# Fitting a nanobody to a nucleotidyltransferase domain

The surface covered by this nanobody consists mostly of loops. It belongs to a polymerase beta nucleotidyltransferase domain-containing protein and brings together the N-terminal segment with its helix, a histidine-bearing loop, and a loop where a proline sits between an isoleucine and a tyrosine.

Target sequence: MPDISQVFETSIRKVKAAVLQTFEDDDVKIVLFGSRARGNAHCTSDIDIGILPQDSCDRKKITALRADLEEMNIPYTVDLVDLSTVSGDFRQKVLDEGEVWKDSISCK

Starting nanobody: QLQLVESGGGLVQAGGSMRLSCAASGSISNYLWGWHRQAPGKQRELVAAINGGNTFYDDSVKGRFTISRDNTKNTVYLQMNSLKVEDTAVYYCARFEEGYPTKVYWGQGTQVTVSS

Folding the sequences together gives this model.
């Protein structure tokens, strides 16, 4: 009936909306990664979000978003990672496995 | 095997407070726990959930109810303040199954009746 998949789906929807709104005017790539992206998550697993700015990005946006996510009415920890500050190997792994929520602007 | 026993329910006046307890027969660490309620003629609904230090509350109870746990006593709590008549229901403690969330372990329920 009410089940954890509905709580998670509502939670991830709220997280995604908040993250996308925060960066809607920025040229950033945003991915869901970790066990939630791989499909092997436990019901208690964190929500891992990677942000990769492609151009200048106000670092205060990331800090403010972390605070907003910590106060969000969801039963999950959200781990927001600035991919510009991690190792190149880790960044590539995240980008390879991640579910893209927002891609950088491209001219096609 | 896993046993969940709710207690603390009863009759309370509107505006009053009540604390429900859910005693588990095993460790409560590393699980997602919920309190659900079912009013007469309605579907069972999730009221609050706790996962580590993270909590969720239904909008109808946010600011009035607090879910918590004591791992040393293997007990999950629901503190209910500013109770309203519409909070009248049978309250169920639940542990959510690991993996995909199709299986829930339920307690027997405890009646909460809020009178005006």
């Amino acid at each position: 009936m009410p089940d954890i998949s509905q709580v998670f789906e509502t939670s991830i929807r709220k997280v995604k909306a908040a993250v996308l709104q925060t960066f809607e005017d920025d040229d950033v790539k945003i991915v869901l990664f970790g066990s939630r992206a791989r499909g092997n998550a436990h019901c208690t697993s964190d929500i891992d979000i990677g942000i990769l700015p492609q151009d200048s990005c106000d670092r205060k946006k990331i800090t403010a978003l972390r605070a907003d996510l910590e106060e969000m009415n969801i039963p999950y920890t959200v781990d927001l990672v600035d991919l510009s500050t991690v190792s190149g190997d880790f960044r590539q792994k995240v980008l390879d496995e991640g579910e893209v929520w927002k891609d950088s602007i491209s001219c096609k | 095997q896993l046993q969940l026993v709710e207690s603390g329910g009863g009759l309370v006046q509107a505006g009053g407070s009540m604390r429900l307890s859910c005693a588990a027969s095993g460790s409560i660490s590393n699980y997602l726990w919920g309190w659900h309620r079912q009013a007469p003629g309605k579907q069972r609904e999730l009221v609050a959930a706790i996962n580590g230090g993270n909590t969720f509350y239904d909008d109808s109870v946010k600011g009035r109810f607090t879910i918590s746990r004591d791992n040393t006593k293997n007990t999950v709590y629901l503190q209910m303040n500013s109770l309203k008549v519409e909070d009248t229901a049978v309250y169920y403690c639940a542990r959510f199954e690991e993996g995909y969330p199709t299986k829930v372990y339920w307690g027997q329920g405890t009646q909460v009746t809020v009178s005006s």

Residues are numbered sequentially along each chain, without an antibody numbering scheme. CDR1, CDR2 and CDR3 are the nanobody's variable loops, and the framework supports them. Each trial makes one or more swaps in the incumbent, the best design so far, and is judged against it. Every structure and outcome here is a computational prediction, with no laboratory measurement behind it.

## Trial 1: p.Thr55Gly

Binder Thr55, in CDR2, only grazes target Asn73, Ile74 and Pro75. With glycine in its place, predicted affinity is about the same, and the starting design remains the incumbent.

Gly55 still brushes target Asn73 and Ile74, while binder Phe56 gains contact with target Val7. The threonine side chain appears to contribute little.

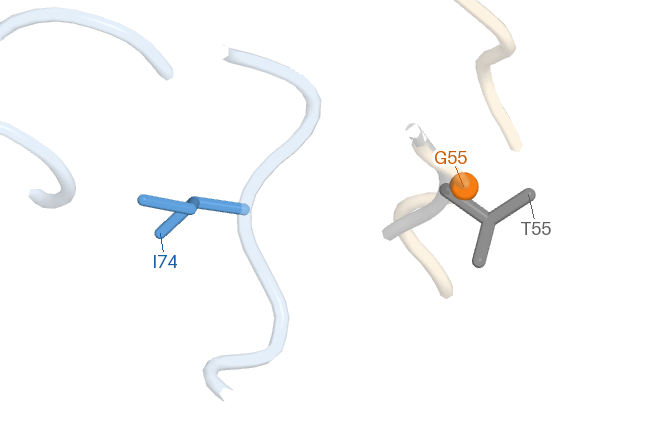
The p.Thr55Gly swap beside target Ile74, with the old side chain in gray, the new residue in orange and the target in blue. In every panel, a dashed line is a polar contact in that particular model; the discussion ignores those that don't recur across predictions.

## Trial 2: p.Tyr57Ala

In CDR2, binder Tyr57 hydrogen-bonds to target Asn73 through its own backbone. The modelled interface improves with alanine, and this variant becomes the incumbent.

Ala57 keeps the bond, which needs no particular side chain, and binder Leu32 now reaches target Cys43. The aromatic ring seems dispensable, although the local contacts do not explain why removing it helps.

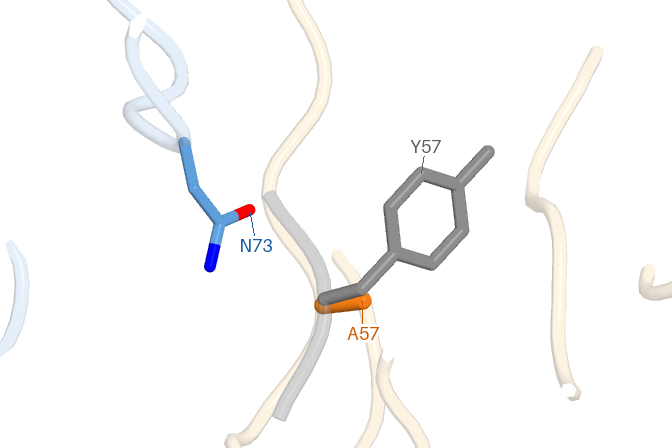
The p.Tyr57Ala swap beside target Asn73.

## Trial 3: p.Leu32His

Binder Leu32, in CDR1, rests against target Ile4 and Cys43. Predicted affinity is lower with histidine, so leucine stays.

The nanobody shifts, and His32 instead hydrogen-bonds to target Asp46 and lies against Tyr76. Binder Ala49 gains contact with target Pro75. Binder Asn51 also bonds to target Asp46, but loses its packing against Thr44 and its bonds to the Thr44 and Pro75 backbone. The new polar contacts probably fail to repay the loss of the original fit.

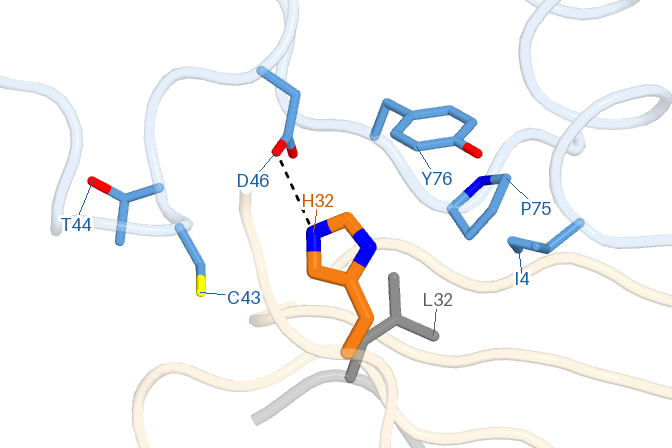
The p.Leu32His swap among target Ile4, Cys43, Thr44, Asp46, Pro75 and Tyr76.

## Trial 4: p.Tyr31Asn/p.Ala49Glu

Binder Tyr31, in CDR1, skims target Thr44, and binder Ala49, in CDR2, lies just within reach of target Pro75. With asparagine and glutamate respectively, the modelled interface deteriorates sharply. Neither swap is kept.

The variant cannot be placed reliably on the target. A long, charged glutamate may be hard to accommodate beside the nonpolar proline, but its effect cannot be separated from the loss of the tyrosine.

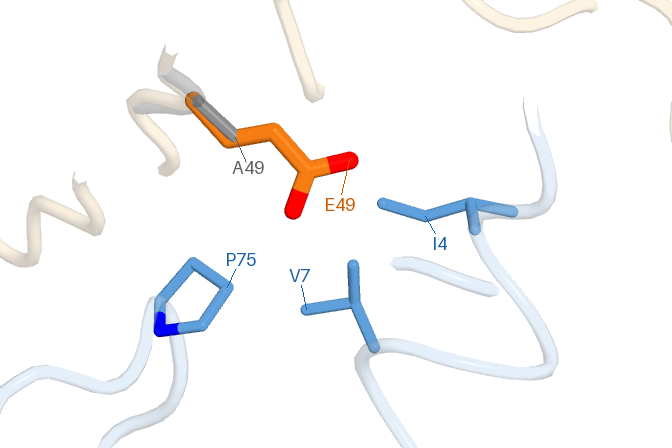
The p.Ala49Glu swap, overlaid on the incumbent's pose, near target Ile4, Val7 and Pro75.

## Trial 5: p.Asn30Arg/p.Phe56Asn

Arginine replaces binder Asn30, a CDR1 residue in marginal contact with target Thr44. Asparagine replaces binder Phe56, whose ring extends from CDR2 across target Val7, Asn73, Ile74 and Pro75. Predicted affinity is far lower, and the incumbent stands.

No dependable binding arrangement emerges. Removing a ring from a largely hydrophobic patch is a plausible cause, though this trial alone cannot assign the loss to either swap.

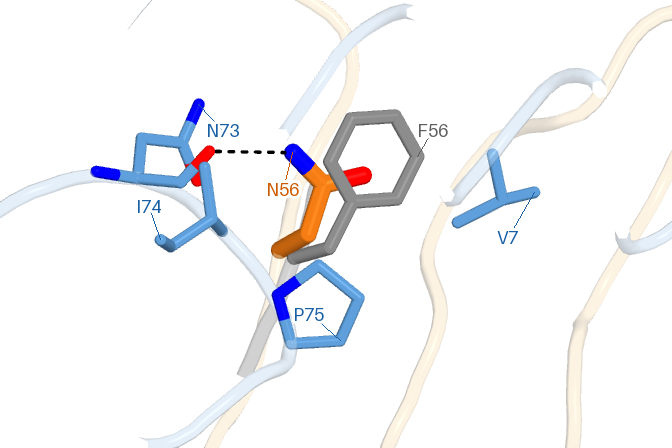
The p.Phe56Asn swap with target Val7, Asn73, Ile74 and Pro75.

## Trial 6: p.Thr55Ser/p.Glu98Gln

In the incumbent, binder Thr55 shares a backbone-to-backbone hydrogen bond with target Ile74, and binder Glu98, in CDR3, leans on target His42. Serine and glutamine leave the modelled interface essentially unchanged and are not carried forward.

These contacts persist, suggesting that neither the threonine's methyl group nor the glutamate's charge is essential here.

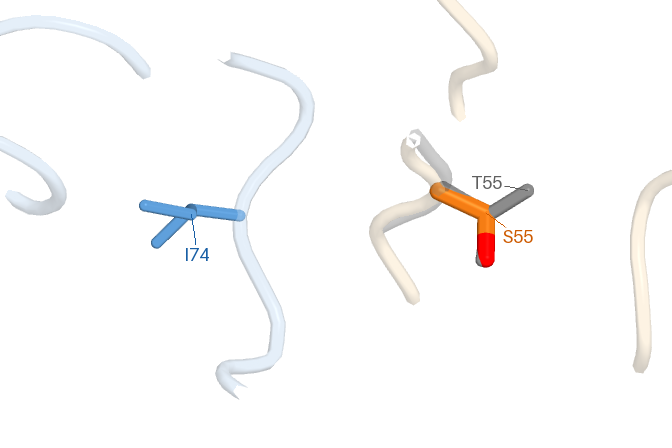
The p.Thr55Ser swap beside target Ile74.

## Trial 7: p.Phe96Arg

Binder Phe96, in CDR3, sits against target Ile4. Predicted affinity holds roughly steady with arginine, and the incumbent is retained.

Arg96 still contacts target Ile4, perhaps through the hydrocarbon part of its side chain. The nanobody moves: its Leu32 exchanges target Cys43 for Val7 and Pro75, and its framework His36 meets target Asp3. The gains and losses may roughly cancel.

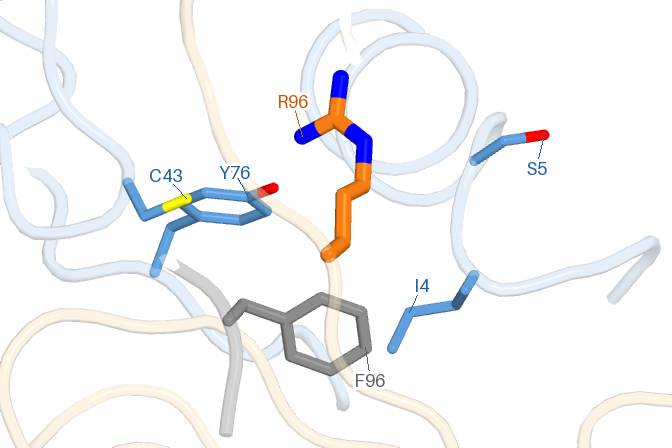
The p.Phe96Arg swap among target Ile4, Ser5, Cys43 and Tyr76.

## Trial 8: p.Phe56Glu

Binder Phe56, which covers target Val7, Asn73, Ile74 and Pro75, is now changed on its own, to glutamate. The modelled interface deteriorates severely, and phenylalanine stays.

The prediction yields no trustworthy complex. Glutamate probably both forfeits the ring's packing and brings a charge to a surface that cannot compensate for it. A need for hydrophobic coverage would also fit the asparagine variant of trial 5.

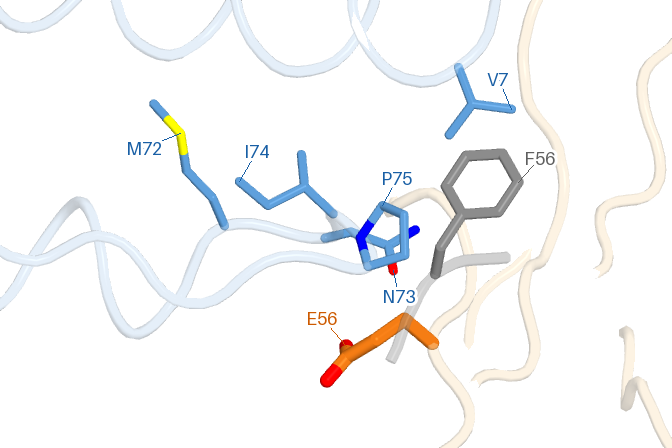
The p.Phe56Glu swap with target Val7, Met72, Asn73, Ile74 and Pro75.

## Trial 9: p.Leu32Asn

Asparagine takes the place of binder Leu32, the CDR1 neighbour of target Ile4 and Cys43. Predicted affinity is much lower, and the swap is discarded.

The nanobody's position is too uncertain for contacts to be read. Asparagine is close to leucine in size but polar, so this result and the histidine variant together suggest that the site favors a nonpolar side chain.

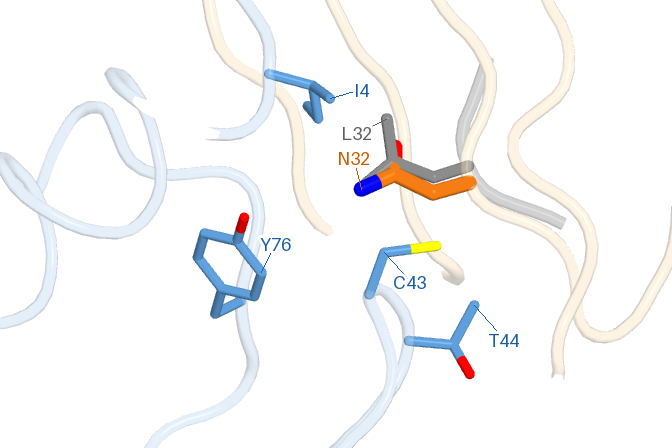
The p.Leu32Asn swap among target Ile4, Cys43, Thr44 and Tyr76.

## Trial 10: p.Asn51Asp/p.Asn54Gln

Both swaps fall in CDR2. Binder Asn51 nestles against target Thr44 and Pro75 and hydrogen-bonds to their backbone, while binder Asn54 lies on target Pro75 and Tyr76 and bonds to Thr77. The modelled interface deteriorates greatly, so both asparagines remain.

No reliable pose is found. Aspartate replaces an amide that can donate hydrogen bonds with a charged acceptor, and glutamine moves its amide one carbon farther out. Either seemingly conservative change could upset a closely fitted polar network.

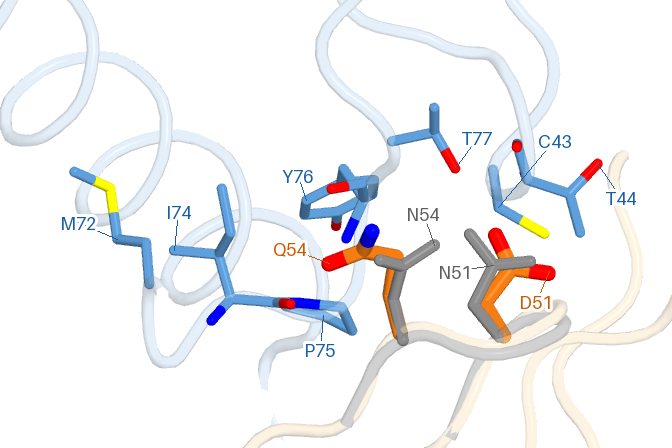
The p.Asn51Asp/p.Asn54Gln swaps, overlaid on the incumbent's pose, near target Thr44, Pro75, Tyr76 and Thr77.

## Trial 11: p.Ala49Asp/p.Asn54Asp

Aspartate replaces both binder Ala49, at the fringe of target Pro75, and binder Asn54, which engages target Pro75, Tyr76 and Thr77. The result is far lower predicted affinity, and the incumbent stays.

The complex cannot be modelled with confidence. Together with trials 4, 8 and 10, this suggests that negative charge is poorly tolerated around target Pro75, although neither aspartate is tested alone.

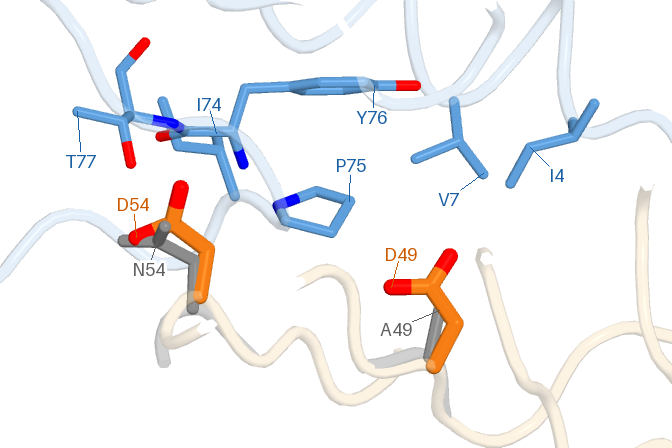
The p.Ala49Asp/p.Asn54Asp swaps, overlaid on the incumbent's pose, near target Ile4, Val7, Pro75, Tyr76 and Thr77.

## Trial 12: p.Phe96Val/p.Glu98Arg

In CDR3, binder Phe96 contacts target Ile4, and binder Glu98 contacts target His42. With valine and arginine respectively, the modelled interface improves. Both swaps join Ala57 in the new incumbent.

Val96 fits against target Ile4 and Cys43, whereas Arg98 only brushes His42 and Cys43. Binder Leu32 gains target Pro75, and binder His36 settles against target Ile4 and hydrogen-bonds to its backbone. The smaller valine may let the helix sit closer to the framework, but the paired trial does not establish which swap is responsible.

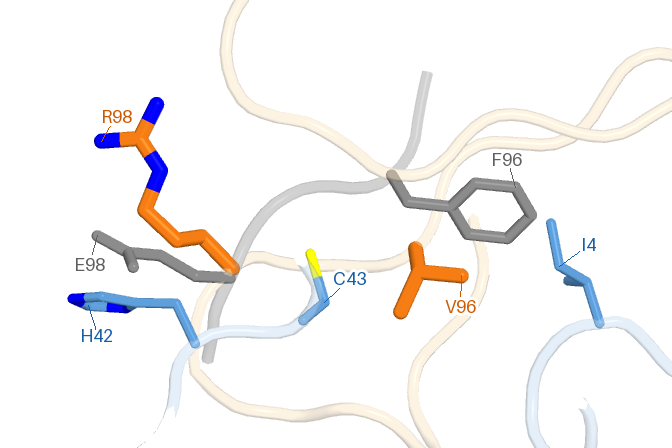
The p.Phe96Val/p.Glu98Arg swaps with target Ile4, His42 and Cys43.

## Trial 13: p.Thr102Pro

Binder Thr102, in CDR3, makes no consistent contact with the target. Proline gives lower predicted affinity and is not adopted.

Pro102 likewise lacks a stable partner, but contacts change elsewhere. Binder Leu46, in the framework, loses its backbone bond with target Met1 and its packing against Val7, and binder Ala49 loses target Pro75. Binder Leu32 and Asn51 gain target Val7 and Tyr76 respectively. Proline restricts the backbone, so it may act indirectly by reshaping CDR3.

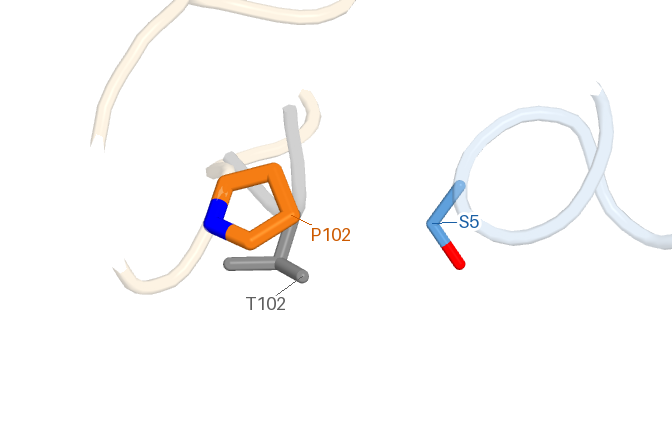
The p.Thr102Pro swap with target Ser5.

## Trial 14: p.Tyr31Phe/p.Arg98Glu

Binder Tyr31, which grazes target Thr44, loses its hydroxyl group, and binder Arg98, loosely touching target His42 and Cys43, returns to glutamate. Predicted affinity is higher, making this variant the incumbent.

Phe31 remains marginal to target Thr44. Glu98 lies against target His42 and Cys43 and hydrogen-bonds to the Cys43 backbone. In the binder's framework, Leu46 loses its backbone bond with target Met1, and Lys62 loses contact with target Asn73. The closer fit of Glu98 is a plausible reason for the gain, though Phe31 may contribute.

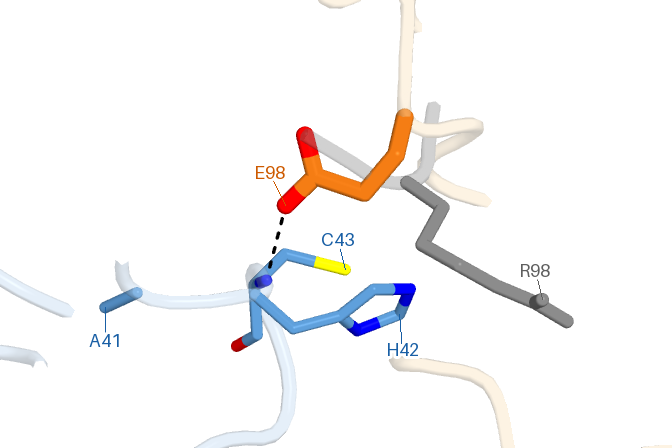
The p.Arg98Glu swap beside target Ala41, His42 and Cys43.

## Trial 15: p.Asn51Leu

Binder Asn51, which touches target Thr44 and Pro75 and hydrogen-bonds to their backbone, becomes leucine. The modelled interface deteriorates, and asparagine is retained.

Leu51 contacts target Thr44, Pro75 and Tyr76, but its side chain cannot form hydrogen bonds. Binder Ala49 and Asn54 also lose their packing against target Pro75 and Tyr76 respectively. The position appears to favor a hydrogen-bond donor, which the aspartate of trial 10 also lacks.

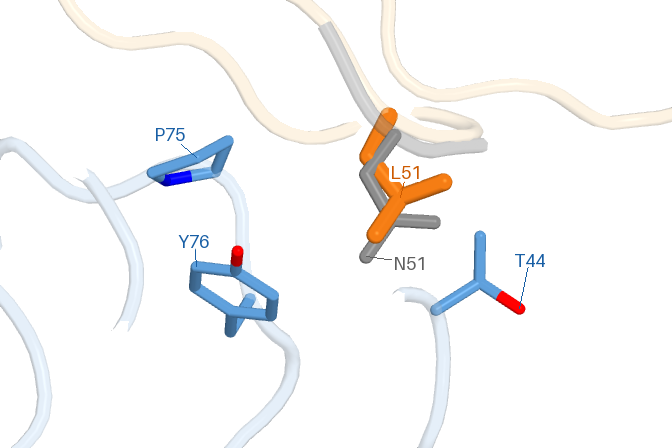
The p.Asn51Leu swap with target Thr44, Pro75 and Tyr76.

## Trial 16: p.Ala57Thr

Binder Ala57 bonds through its backbone to target Asn73. With threonine, predicted affinity is comparable, and the incumbent keeps alanine.

Thr57 makes the same bond. This backbone contact seems equally well served by either small residue.

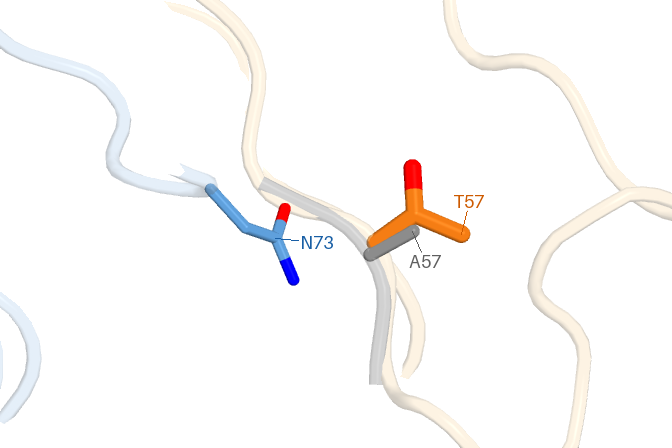
The p.Ala57Thr swap beside target Asn73.

## Trial 17: p.Thr55Val

Binder Thr55, now in light contact with target Asn73, Ile74 and Pro75, becomes the similarly shaped but nonpolar valine. The modelled interface shows no appreciable change, so the incumbent stands.

Val55 touches the same residues just as lightly. As with glycine and serine, the side chain seems to matter little here.

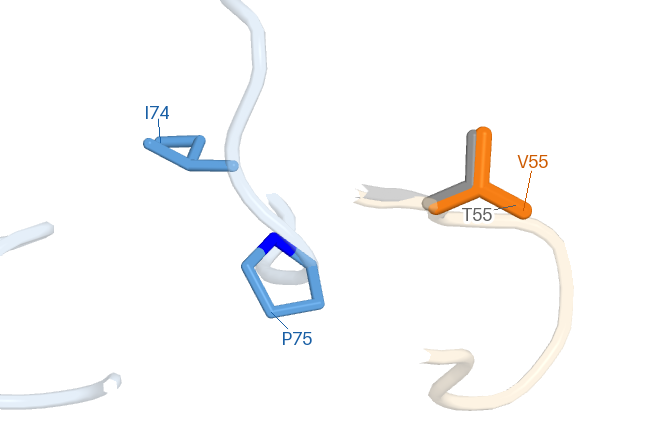
The p.Thr55Val swap beside target Ile74 and Pro75.

## The resulting design

The best design overall is the incumbent from trial 14, which differs from the start by p.Tyr31Phe/p.Tyr57Ala/p.Phe96Val. Its predicted affinity is far higher than that of the starting nanobody, and its interface is modelled with confidence.

Final nanobody: QLQLVESGGGLVQAGGSMRLSCAASGSISNFLWGWHRQAPGKQRELVAAINGGNTFADDSVKGRFTISRDNTKNTVYLQMNSLKVEDTAVYYCARVEEGYPTKVYWGQGTQVTVSS

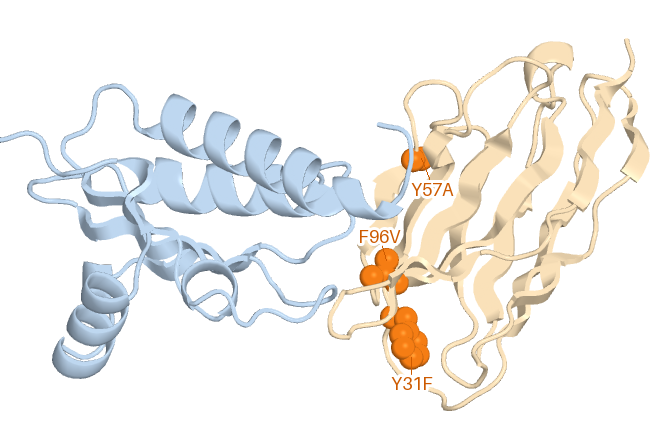
The final complex, with the target in pale blue, the binder in pale orange and the side chains that differ from the start as orange spheres.

## What this target wants from a binder

Around target Pro75, the predictions favor a CDR2 that combines hydrophobic coverage with neutral hydrogen bonding. Binder Phe56 spreads over target Asn73, Ile74 and Pro75, and binder Asn51 bonds to the backbone of target Thr44 and Pro75. Single swaps support both choices. Binder Asn54, bonded to target Thr77, and the small binder Ala49 also appear worth keeping, although their evidence comes only from paired swaps.

Around target Ile4, the favored arrangement is mostly nonpolar. The binder supplies Leu32, Val96 and Val104 from its loops, along with His36 and Leu46 from its framework. Leu32 is sensitive to polar replacement, position 96 is more permissive, and the others are untested. Nearby, binder Glu98 engages target His42 and Cys43, though a need for its charge is not established.

At the binder's edges, the predictions favor a small residue at position 57, accept glycine, serine, threonine or valine at 55, and leave the separate value of Phe31 unresolved. They disfavor acidic side chains facing target Pro75, polar replacements for binder Leu32 or Phe56, loss of the amide at binder position 51, and proline at binder position 102.